A phenylalanine set in a run of aspartates is the landmark of this site, an oily ring amid negative charge. It belongs to the target, a contact-dependent growth inhibition system immunity protein from Hymenobacter, or possibly one domain of it. The binder is a nanobody of 121 residues. However plausible they look, the structures and binding effects described here are computed, not measured.

The target sequence is: MSFQELYPRLWNFFCAYFPDADFDNLTDEAVVARYKADARASEVDRAVAELDRLLADAAQWETAADDANRYFETPAEMRQWLLMVRKELTGSAPPLT

The starting nanobody is: QVQLQESGGGLVQAGGSLRLSCTYSGQTFRIRALGWFRQAPGKERETVATILSKTGRTQYADAVKGRFTISRDNAKDTVYLEMNSLKPEDTAVYYCASKDRHPYGGEFDNWGQGTQVTVSS

Folding the sequences together gives this model.
């Protein structure tokens, strides 16, 4: 199944917010903050639930990055980026690891 | 990395037209956005037009809206700036630039050498 089919809320977020922000000089943290401010709290909660599943599903990471118009040198870089997204959506740092 | 090379500049009379070209090569899969910038003597460099690599959407400086068009030809690895209804105030060195897809590269950080455009009255 495709990234869009498995992670529809994340797909909508990644496709709608990151590429258009490339006109602006925003950090990716600021892009996530923009999404959080726009979305209902229930949608943010569902996006976080999808993100927790995605963190365990590295097979989808290349497609997710491409849909966000981002490139990562290594899977470790992508993982750190996904953890940053989670931190910005929830307002808390992930556990040590 | 990504290499950029501009061409097509020159001298043109007011009201005339020019098309600038910028060829890009190297790690082109890393291009997040492409843009045209210009710098007149004694002035700060300014954005003229940008195009997003993923969506093809464009933005323009107010001073050039309706007169300039940015476009991309994927088959030729080339971005263009079509300039119509040129005015003397369009006189500048024009630069092509790219923005990297890597998350911390949020600014245009890769630049061509520039091409001179001179618009005579």
């Amino acid at each position: 199944m495709s990234f869009q089919e498995l992670y529809p809320r994340l797909w909508n977020f990644f496709c709608a917010y990151f590429p258009d922000a490339d006109f602006d000089n925003l950090t990716d943290e600021a892009v996530v903050a923009r999404y959080k401010a726009d979305a209902r709290a229930s949608e943010v909660d569902r996006a976080v639930a999808e993100l927790d599943r995605l963190l365990a599903d590295a097979a989808q990471w290349e497609t997710a990055a491409d849909d966000a118009n981002r490139y990562f040198e290594t899977p470790a870089e992508m993982r750190q980026w996904l953890l940053m997204v989670r931190k910005e959506l929830t307002g808390s740092a992930p556990p040590l690891t | 990395q990504v290499q950029l090379q501009e061409s097509g500049g020159g001298l043109v009379q007011a009201g005339g037209s020019l098309r600038l070209s910028c060829t890009y090569s190297g790690q082109t899969f890393r291009i997040r956005a492409l843009g045209w910038f210009r710098q007149a003597p004694g002035k700060e460099r300014e954005t003229v037009a940008t195009i997003l690599s993923k969506t093809g959407r464009t933005q323009y400086a107010d001073a050039v809206k309706g007169r300039f068009t940015i476009s991309r030809d994927n088959a030729k690895d080339t971005v263009y700036l079509e300039m119509n209804s040129l005015k003397p105030e369009d006189t500048a060195v024009y630069y092509c630039a790219s923005k990297d897809r890597h998350p911390y590269g949020g600014e245009f950080d890769n630049w061509g050498q520039g091409t001179q455009v001179t618009v005579s009255s």

Numbering runs sequentially along each chain, with no antibody scheme. At the start, the binder's CDR2 gathers around that phenylalanine, target F23, and reaches target D20, D66 and D67. CDR1 meets target D22, Y71 and E73, while CDR3 lies along the target loop from N69 to F72. Each round makes substitutions in the best binder so far, called the parent sequence.

Does R57Y+K99N help or hurt? It hurts predicted binding badly. In the parent sequence, R57 of CDR2 forms a salt bridge with target D20 and rests on target F23, while K99 of CDR3 hydrogen-bonds to the backbone of target D22. The variant cannot be placed reliably on the target. Losing two positive charges beside an acidic patch is a plausible cause, though the two effects cannot be separated.

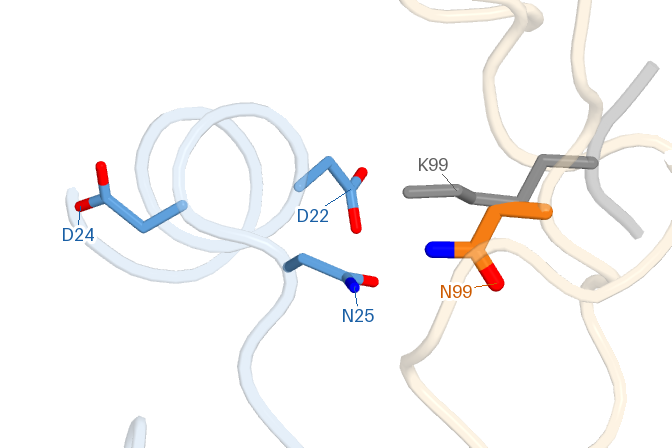
K99N is shown near target D22, D24 and N25, with the old side chain gray, the new one orange and target residues blue. Throughout, dashed lines are the polar contacts of just the one model drawn; the text counts only contacts that most of the models share.

How would you describe the impact of L52Y+S53G on binding? Negative, according to the prediction. In CDR2, binder L52 lies against target D22 and F23, and binder S53 just grazes target N69. No dependable arrangement emerges for the variant. Tyrosine may be too bulky here, or glycine may loosen the loop.

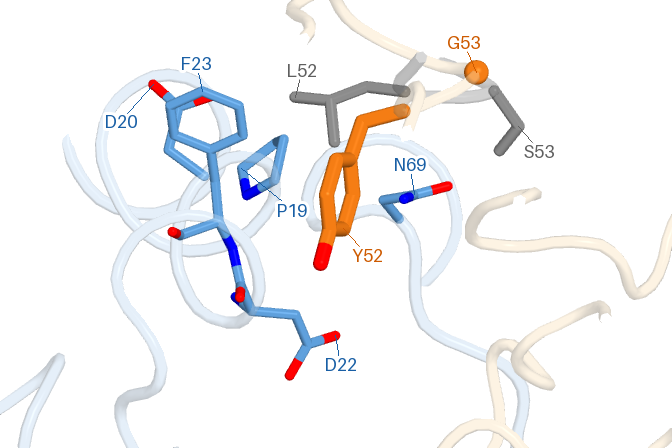
L52Y+S53G is shown with target P19, D20, D22, F23 and N69.

Does K99S+H102K impair binding to the target? Yes, predicted binding is severely impaired. These CDR3 substitutions replace the lysine that reaches the backbone of target D22 and the histidine that touches and hydrogen-bonds to target E77. A lysine might seem a good match for that glutamate, but the resulting complex is too uncertain to show whether they pair. Serine is probably too short to do the work of binder K99.

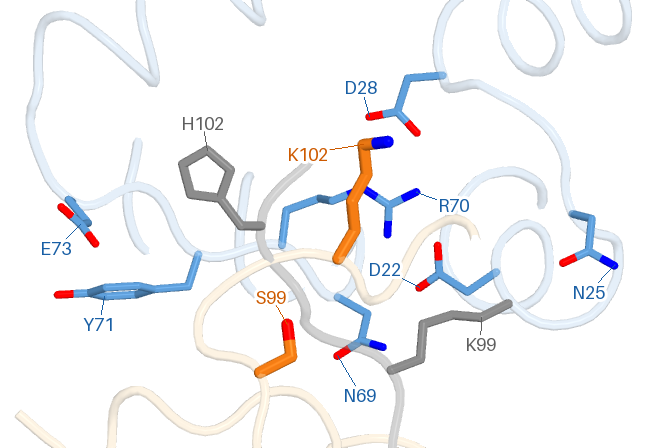
K99S+H102K appears among target residues including D22, N69, Y71 and E73.

How should F29V+R57S rank against the parent sequence? Far below it in predicted binding. Binder F29 in CDR1 leans on target Y71, and binder R57 engages target D20 and F23. Both replacements are smaller, and the variant finds no trustworthy position. It may suffer from giving up cover on two aromatic rings and a salt bridge at once.

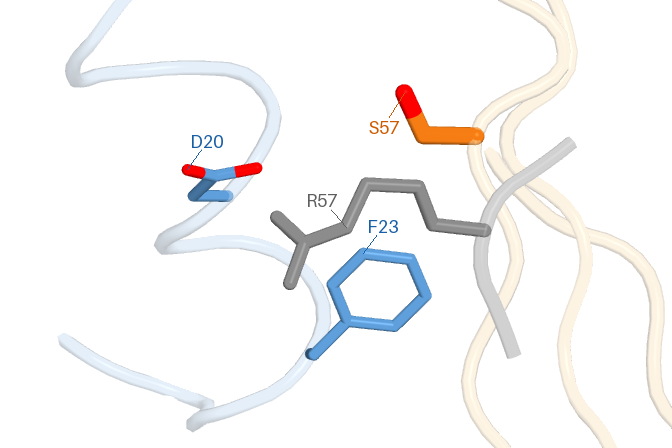
R57S is shown beside target D20 and F23.

Is binding impaired by L52W? Yes, it is predicted to weaken. Tryptophan keeps leucine's contacts with target D22 and F23 and adds target D20. Binder K54 gains contact with target P19, and binder R57 settles against target D20 and pairs with target D24, but binder K99 loses its backbone bond to target D22. The added contacts bring no benefit, perhaps because the large ring displaces its neighbors.

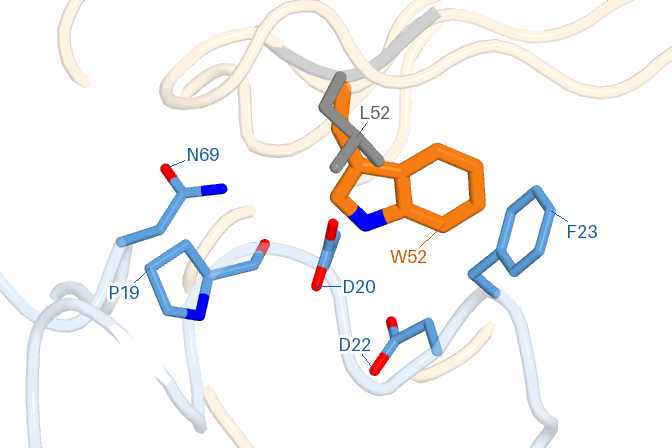
L52W is drawn with target P19, D20, D22, F23 and N69.

Would you keep L52S+H102R or drop it? Keep it; predicted binding improves, and it becomes the parent sequence. Binder S52 still touches target F23 and now hydrogen-bonds to target D20, as does binder T55, while binder K54 meets target P19. Binder R102 only brushes target Y71, giving up histidine's bond to target E77. The salt bridge from binder R57 to target D20 also goes, as does binder K99's backbone bond to target D22. A small hydroxyl side chain plausibly suits this acidic edge better than leucine, although neither substitution is tested alone.

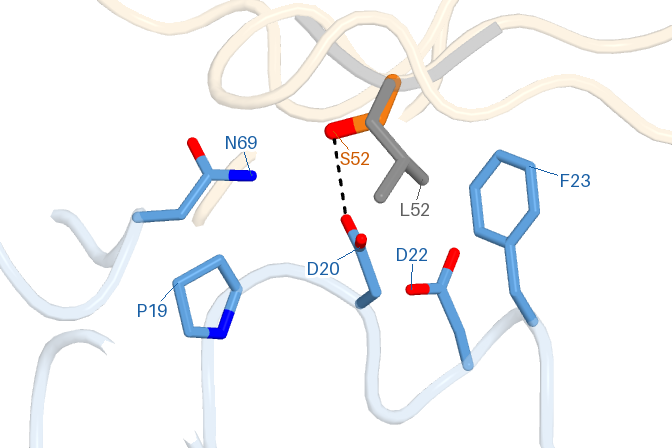
L52S is shown near target P19, D20, D22, F23 and N69.

Does T55A help or hurt? It is predicted to hurt. Binder T55 in CDR2 sits against target D20 and hydrogen-bonds to it, whereas alanine has no hydroxyl and scarcely reaches target P19. Binder S52 switches its bond from target D20 to D22, and binder R32 loses its salt bridge to target D22. Although binder K99 regains its backbone bond, the result suggests that the pair of hydroxyls on target D20 is worth preserving.

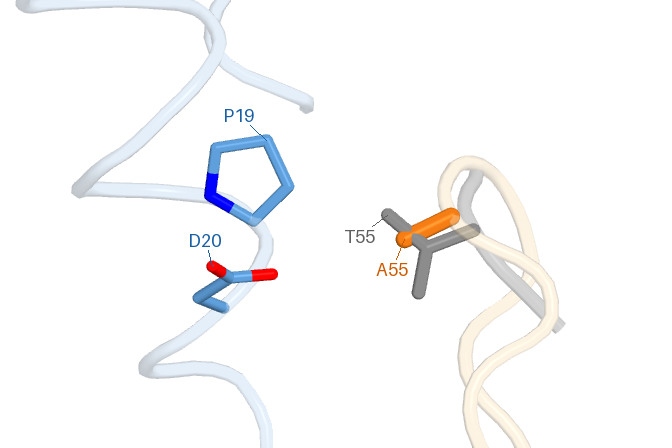
T55A appears beside target P19 and D20.

What is the impact of Y104R on binding? Negligible, as computed, so the parent sequence stays. Binder Y104 in CDR3 makes only glancing contact with target E29, W81 and M84, and arginine finds no lasting partner. Elsewhere, the salt bridge from binder R32 to target D22 disappears without an evident net cost.

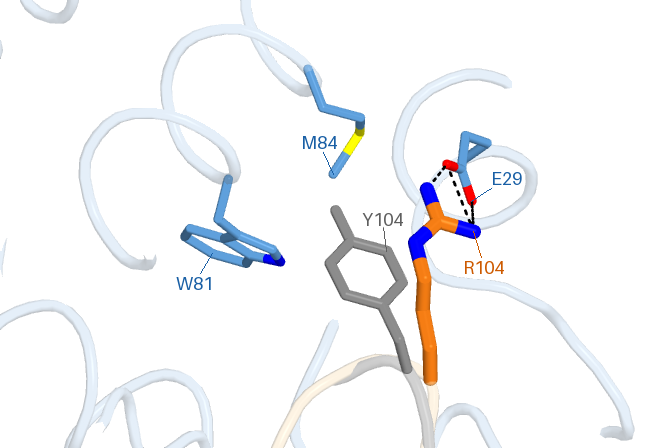
Y104R is shown with target E29, W81 and M84.

Does R32Y+R102Y impair binding? Yes, the predicted loss is large. Binder R32 in CDR1 pairs with target D22 and has a backbone hydrogen bond with target N69, but lies near the like charge of target R70. Tyrosine there bonds to the backbone of target P19 and D22 and touches target F23 and N69. Binder Y102 spreads over target Y71, F72, E73 and E77, and binder Y104 reaches target D22 and D28. Meanwhile, binder R101 loses its backbone bond to target Y71, and binder P103 leaves target F72. A disturbed CDR3 may outweigh the new contacts.

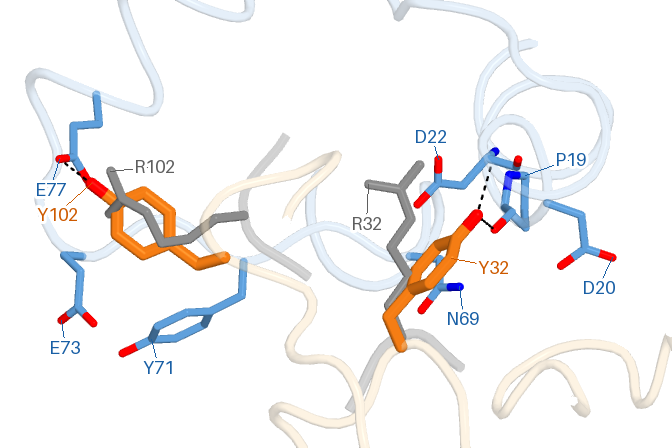
R32Y+R102Y is drawn among target residues including P19, D22, N69, Y71 and E77.

Where does R32Y+Q59T rank against the parent sequence? Above it in predicted binding, so both substitutions are carried forward. Binder Y32 trades arginine's salt bridge for hydrogen bonds to the backbone of target P19, A21 and D22, and nestles against target P19, D22, F23 and N69. In CDR2, binder T59 stays on target F23 but lacks glutamine's bond to its backbone, and binder R102 gains contact with target E73. A snug ring and relief from repulsion by target R70 could explain the gain, though T59 may contribute.

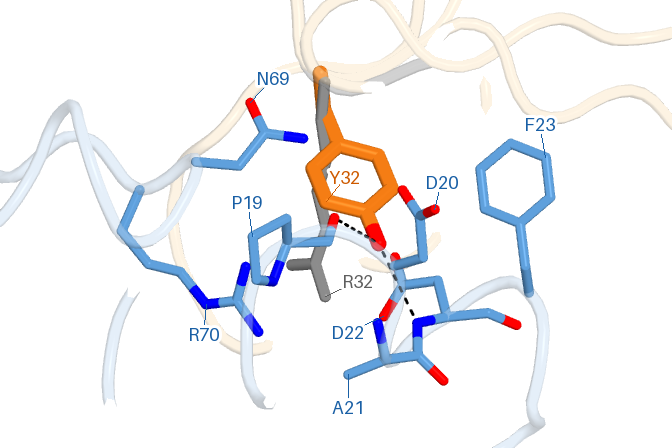
R32Y is shown with target P19, D20, A21, D22, F23, N69 and R70.

Is binding impaired by K54S+R102Q? Yes, heavily, in the prediction. Binder K54 in CDR2 forms salt bridges with target D66 and D67, bonds to the backbone of that same D66, and lies along target P19 and N69. Binder R102, in this comparison, touches target E73 and pairs with target E77. With both made neutral, no convincing complex forms, consistent with a need for positive charge facing these acids.

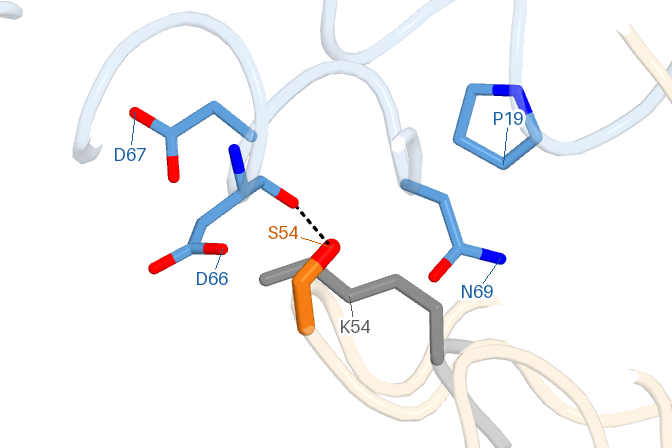
K54S appears near target P19, D66, D67 and N69.

Would you keep or drop Y104R on the present parent sequence? Keep it; binding is predicted to improve, and it is carried forward. Neither tyrosine nor arginine at this CDR3 position holds a steady contact with the target, and binder R101 loses its backbone bond to target Y71, so the contacts do not explain the gain. Longer-range attraction to the acidic target is possible, but any benefit must depend on context, since the same substitution makes no clear difference in the earlier round.

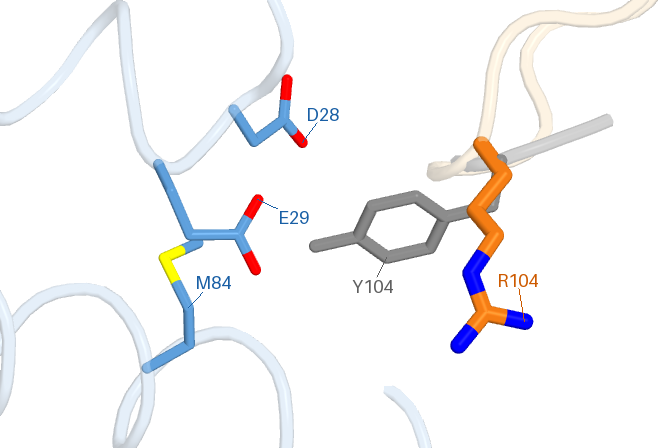
Y104R is drawn with target D28, E29 and M84.

Does S53G+R102Y help or hurt? It hurts modelled binding greatly. Glycine gives up the faint contact of binder S53 with target N69. Where binder R102 only skims target Y71, tyrosine covers target Y71, F72, E73 and E77 and hydrogen-bonds to the last. Again those extra contacts accompany a poor result, which they do not explain. Added flexibility in CDR2 may share the blame.

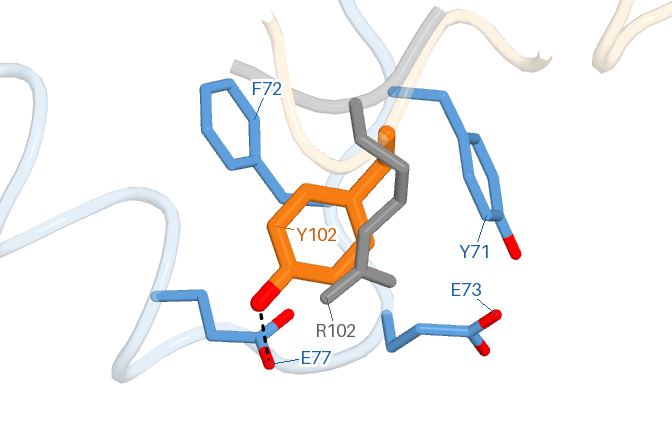
R102Y is shown beside target Y71, F72, E73 and E77.

How would you describe the impact of Y32V+S52T? Strongly negative for predicted binding. Valine has neither the reach nor the hydroxyl with which binder Y32 grips the backbone of target P19, A21 and D22. Threonine retains the hydroxyl that binder S52 offers target D20, but adds a methyl group that could crowd target F23. These remain inferences, because the variant's placement is unresolved.

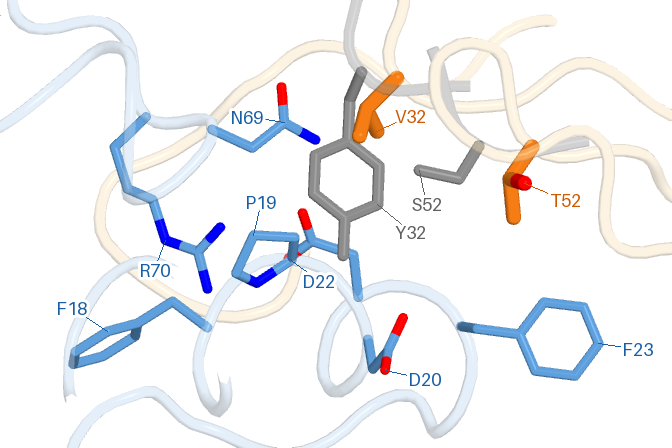
Y32V+S52T appears among target residues including P19, D20, D22, F23 and N69.

Does Y32R+R102Y impair binding to the target? Yes, computed binding falls sharply. Binder position 32 loses its ring and hydroxyl and returns to arginine, which may again be repelled by target R70. Binder position 102 exchanges an arginine in light contact with target Y71 for a tyrosine seen in two other poor variants. The new complex is too uncertain to apportion the damage.

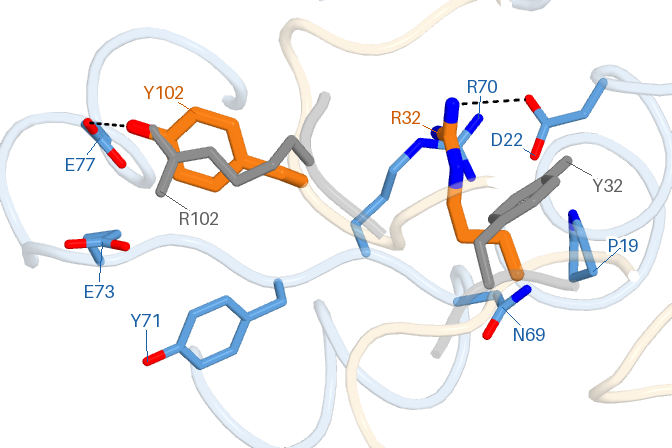
Y32R+R102Y is drawn with target P19, D22, N69, R70, Y71, E73 and E77.

How should Y32R+R57Y rank against the parent sequence? Far below it, by prediction. Binder R32 touches target D22 and R70, close to the latter's positive charge, and lacks tyrosine's bonds to the target backbone around P19. Binder Y57 keeps target F23 but loses arginine's contact with target D20 and salt bridge to target D24. Binder S52 and T55 both release target D20. Backbone bonds regained by binder K99 and R101 apparently cannot make up for this.

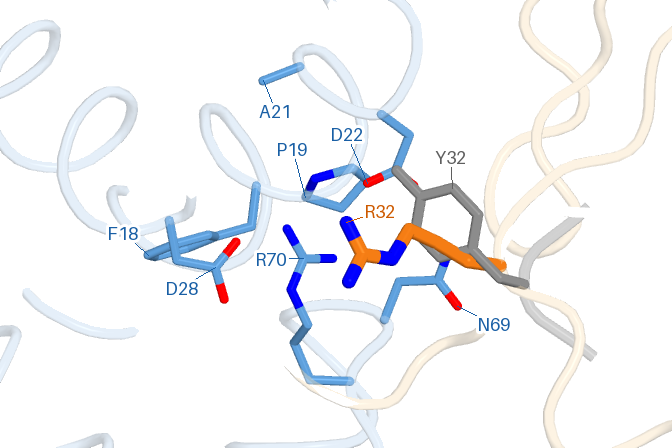
Y32R is shown among target residues including P19, A21, D22, N69 and R70.

Is binding impaired by Y32T+K54W? Yes, it is expected to be much weaker. Binder T32 offers only a hydrogen bond to target N69 in place of tyrosine's network. Binder W54 still lies against target P19 and N69 but cannot form lysine's salt bridges with target D66 and D67. Binder A33 also leaves target F23, and binder K99 swaps its salt bridge with target D22 for a backbone bond and packing. Poorer fit and lost charge pairing may both contribute.

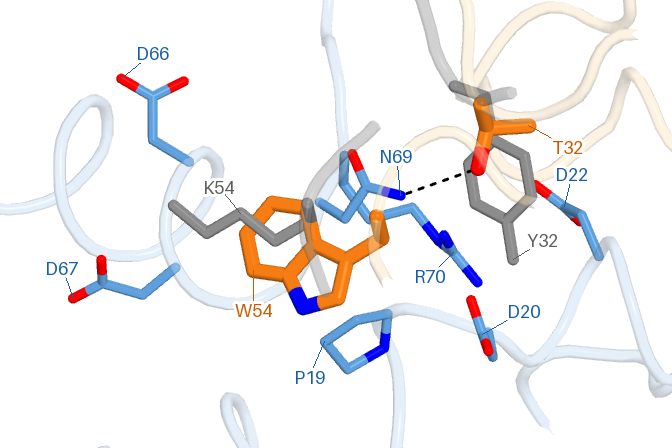
Y32T+K54W appears with target residues including P19, D22, D66, D67 and N69.

Would you keep R101Y or drop it? Drop it; predicted binding suffers severely. Binder R101 in CDR3 forms a salt bridge with target D66, hydrogen-bonds to target N69 and stretches along target N69, R70 and Y71. This substitution alone leaves no reliable bound arrangement, suggesting an anchor whose long reach and charged tip tyrosine cannot imitate.

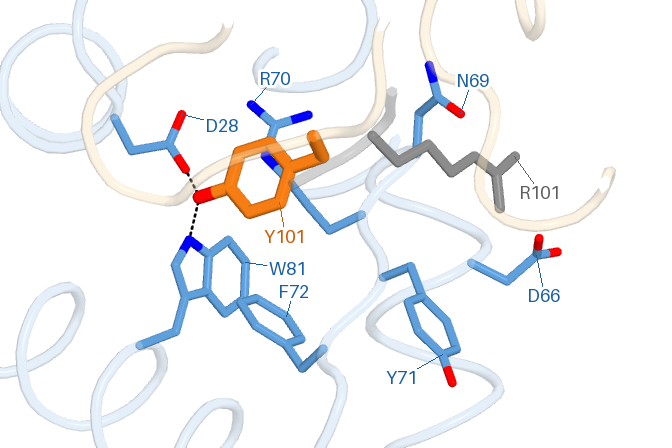
R101Y is drawn among target residues including D66, N69, R70 and Y71.

Does F29P+T59L help or hurt? It hurts, by a large predicted margin. Binder P29 still touches target Y71, and binder L59 still touches target F23, as their predecessors do. However, binder Y32 loses its contact with target P19 and its backbone bond to target A21, and binder A33 leaves target F23, while binder R102 gains target A21. Proline may reshape CDR1, though the larger leucine could also shift the fit.

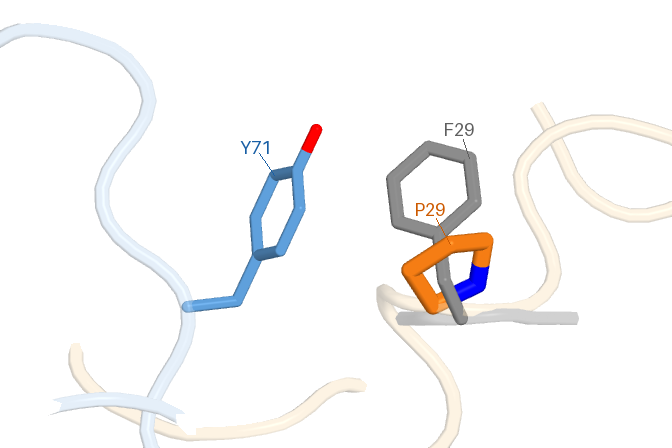
F29P is shown beside target Y71.

Which design comes out best overall? The one carrying R32Y+L52S+Q59T+H102R+Y104R, whose predicted binding is far better than the starting nanobody's and whose interface is modelled with confidence.

Its sequence is: QVQLQESGGGLVQAGGSLRLSCTYSGQTFRIYALGWFRQAPGKERETVATISSKTGRTTYADAVKGRFTISRDNAKDTVYLEMNSLKPEDTAVYYCASKDRRPRGGEFDNWGQGTQVTVSS

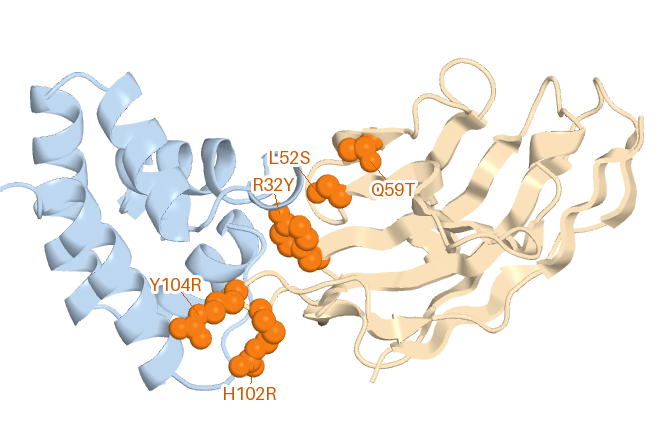
The whole final complex shows the target in pale blue, the binder in pale orange and the side chains that differ from the start as orange spheres.

What does this target want from a binder? The predictions favor close packing around target F23 and Y71, with hydroxyls and positive charges facing the surrounding acids. At the center they favor tyrosine at binder position 32, bonded to the backbone of target P19, A21 and D22, although its gain comes together with Q59T. The small hydroxyl side chains of binder S52 and T55 hold target D20, and binder Y32, A33, S52, R57 and T59 enclose target F23. Binder F29 and R30 cover target Y71, and binder P103 rests on target F72.

Long, positive binder side chains supply the charge pairs: K54 with target D66 and D67, R57 with target D24, K99 with target D22, R30 with target E73, and R101 with target D66. Single substitutions give the most direct support to binder R101 and T55. Arginine at binder position 104 is favored only in the later background, without a steady contact.

The predictions disfavor large aromatic residues at binder position 52 and variants that strip charge from binder positions 54, 57, 99 or 101. Variants with tyrosine at 102, glycine at 53 or proline at 29 also fare poorly, though always in company with another substitution. On this target, they favor preserving the polar anchors over simply adding contact.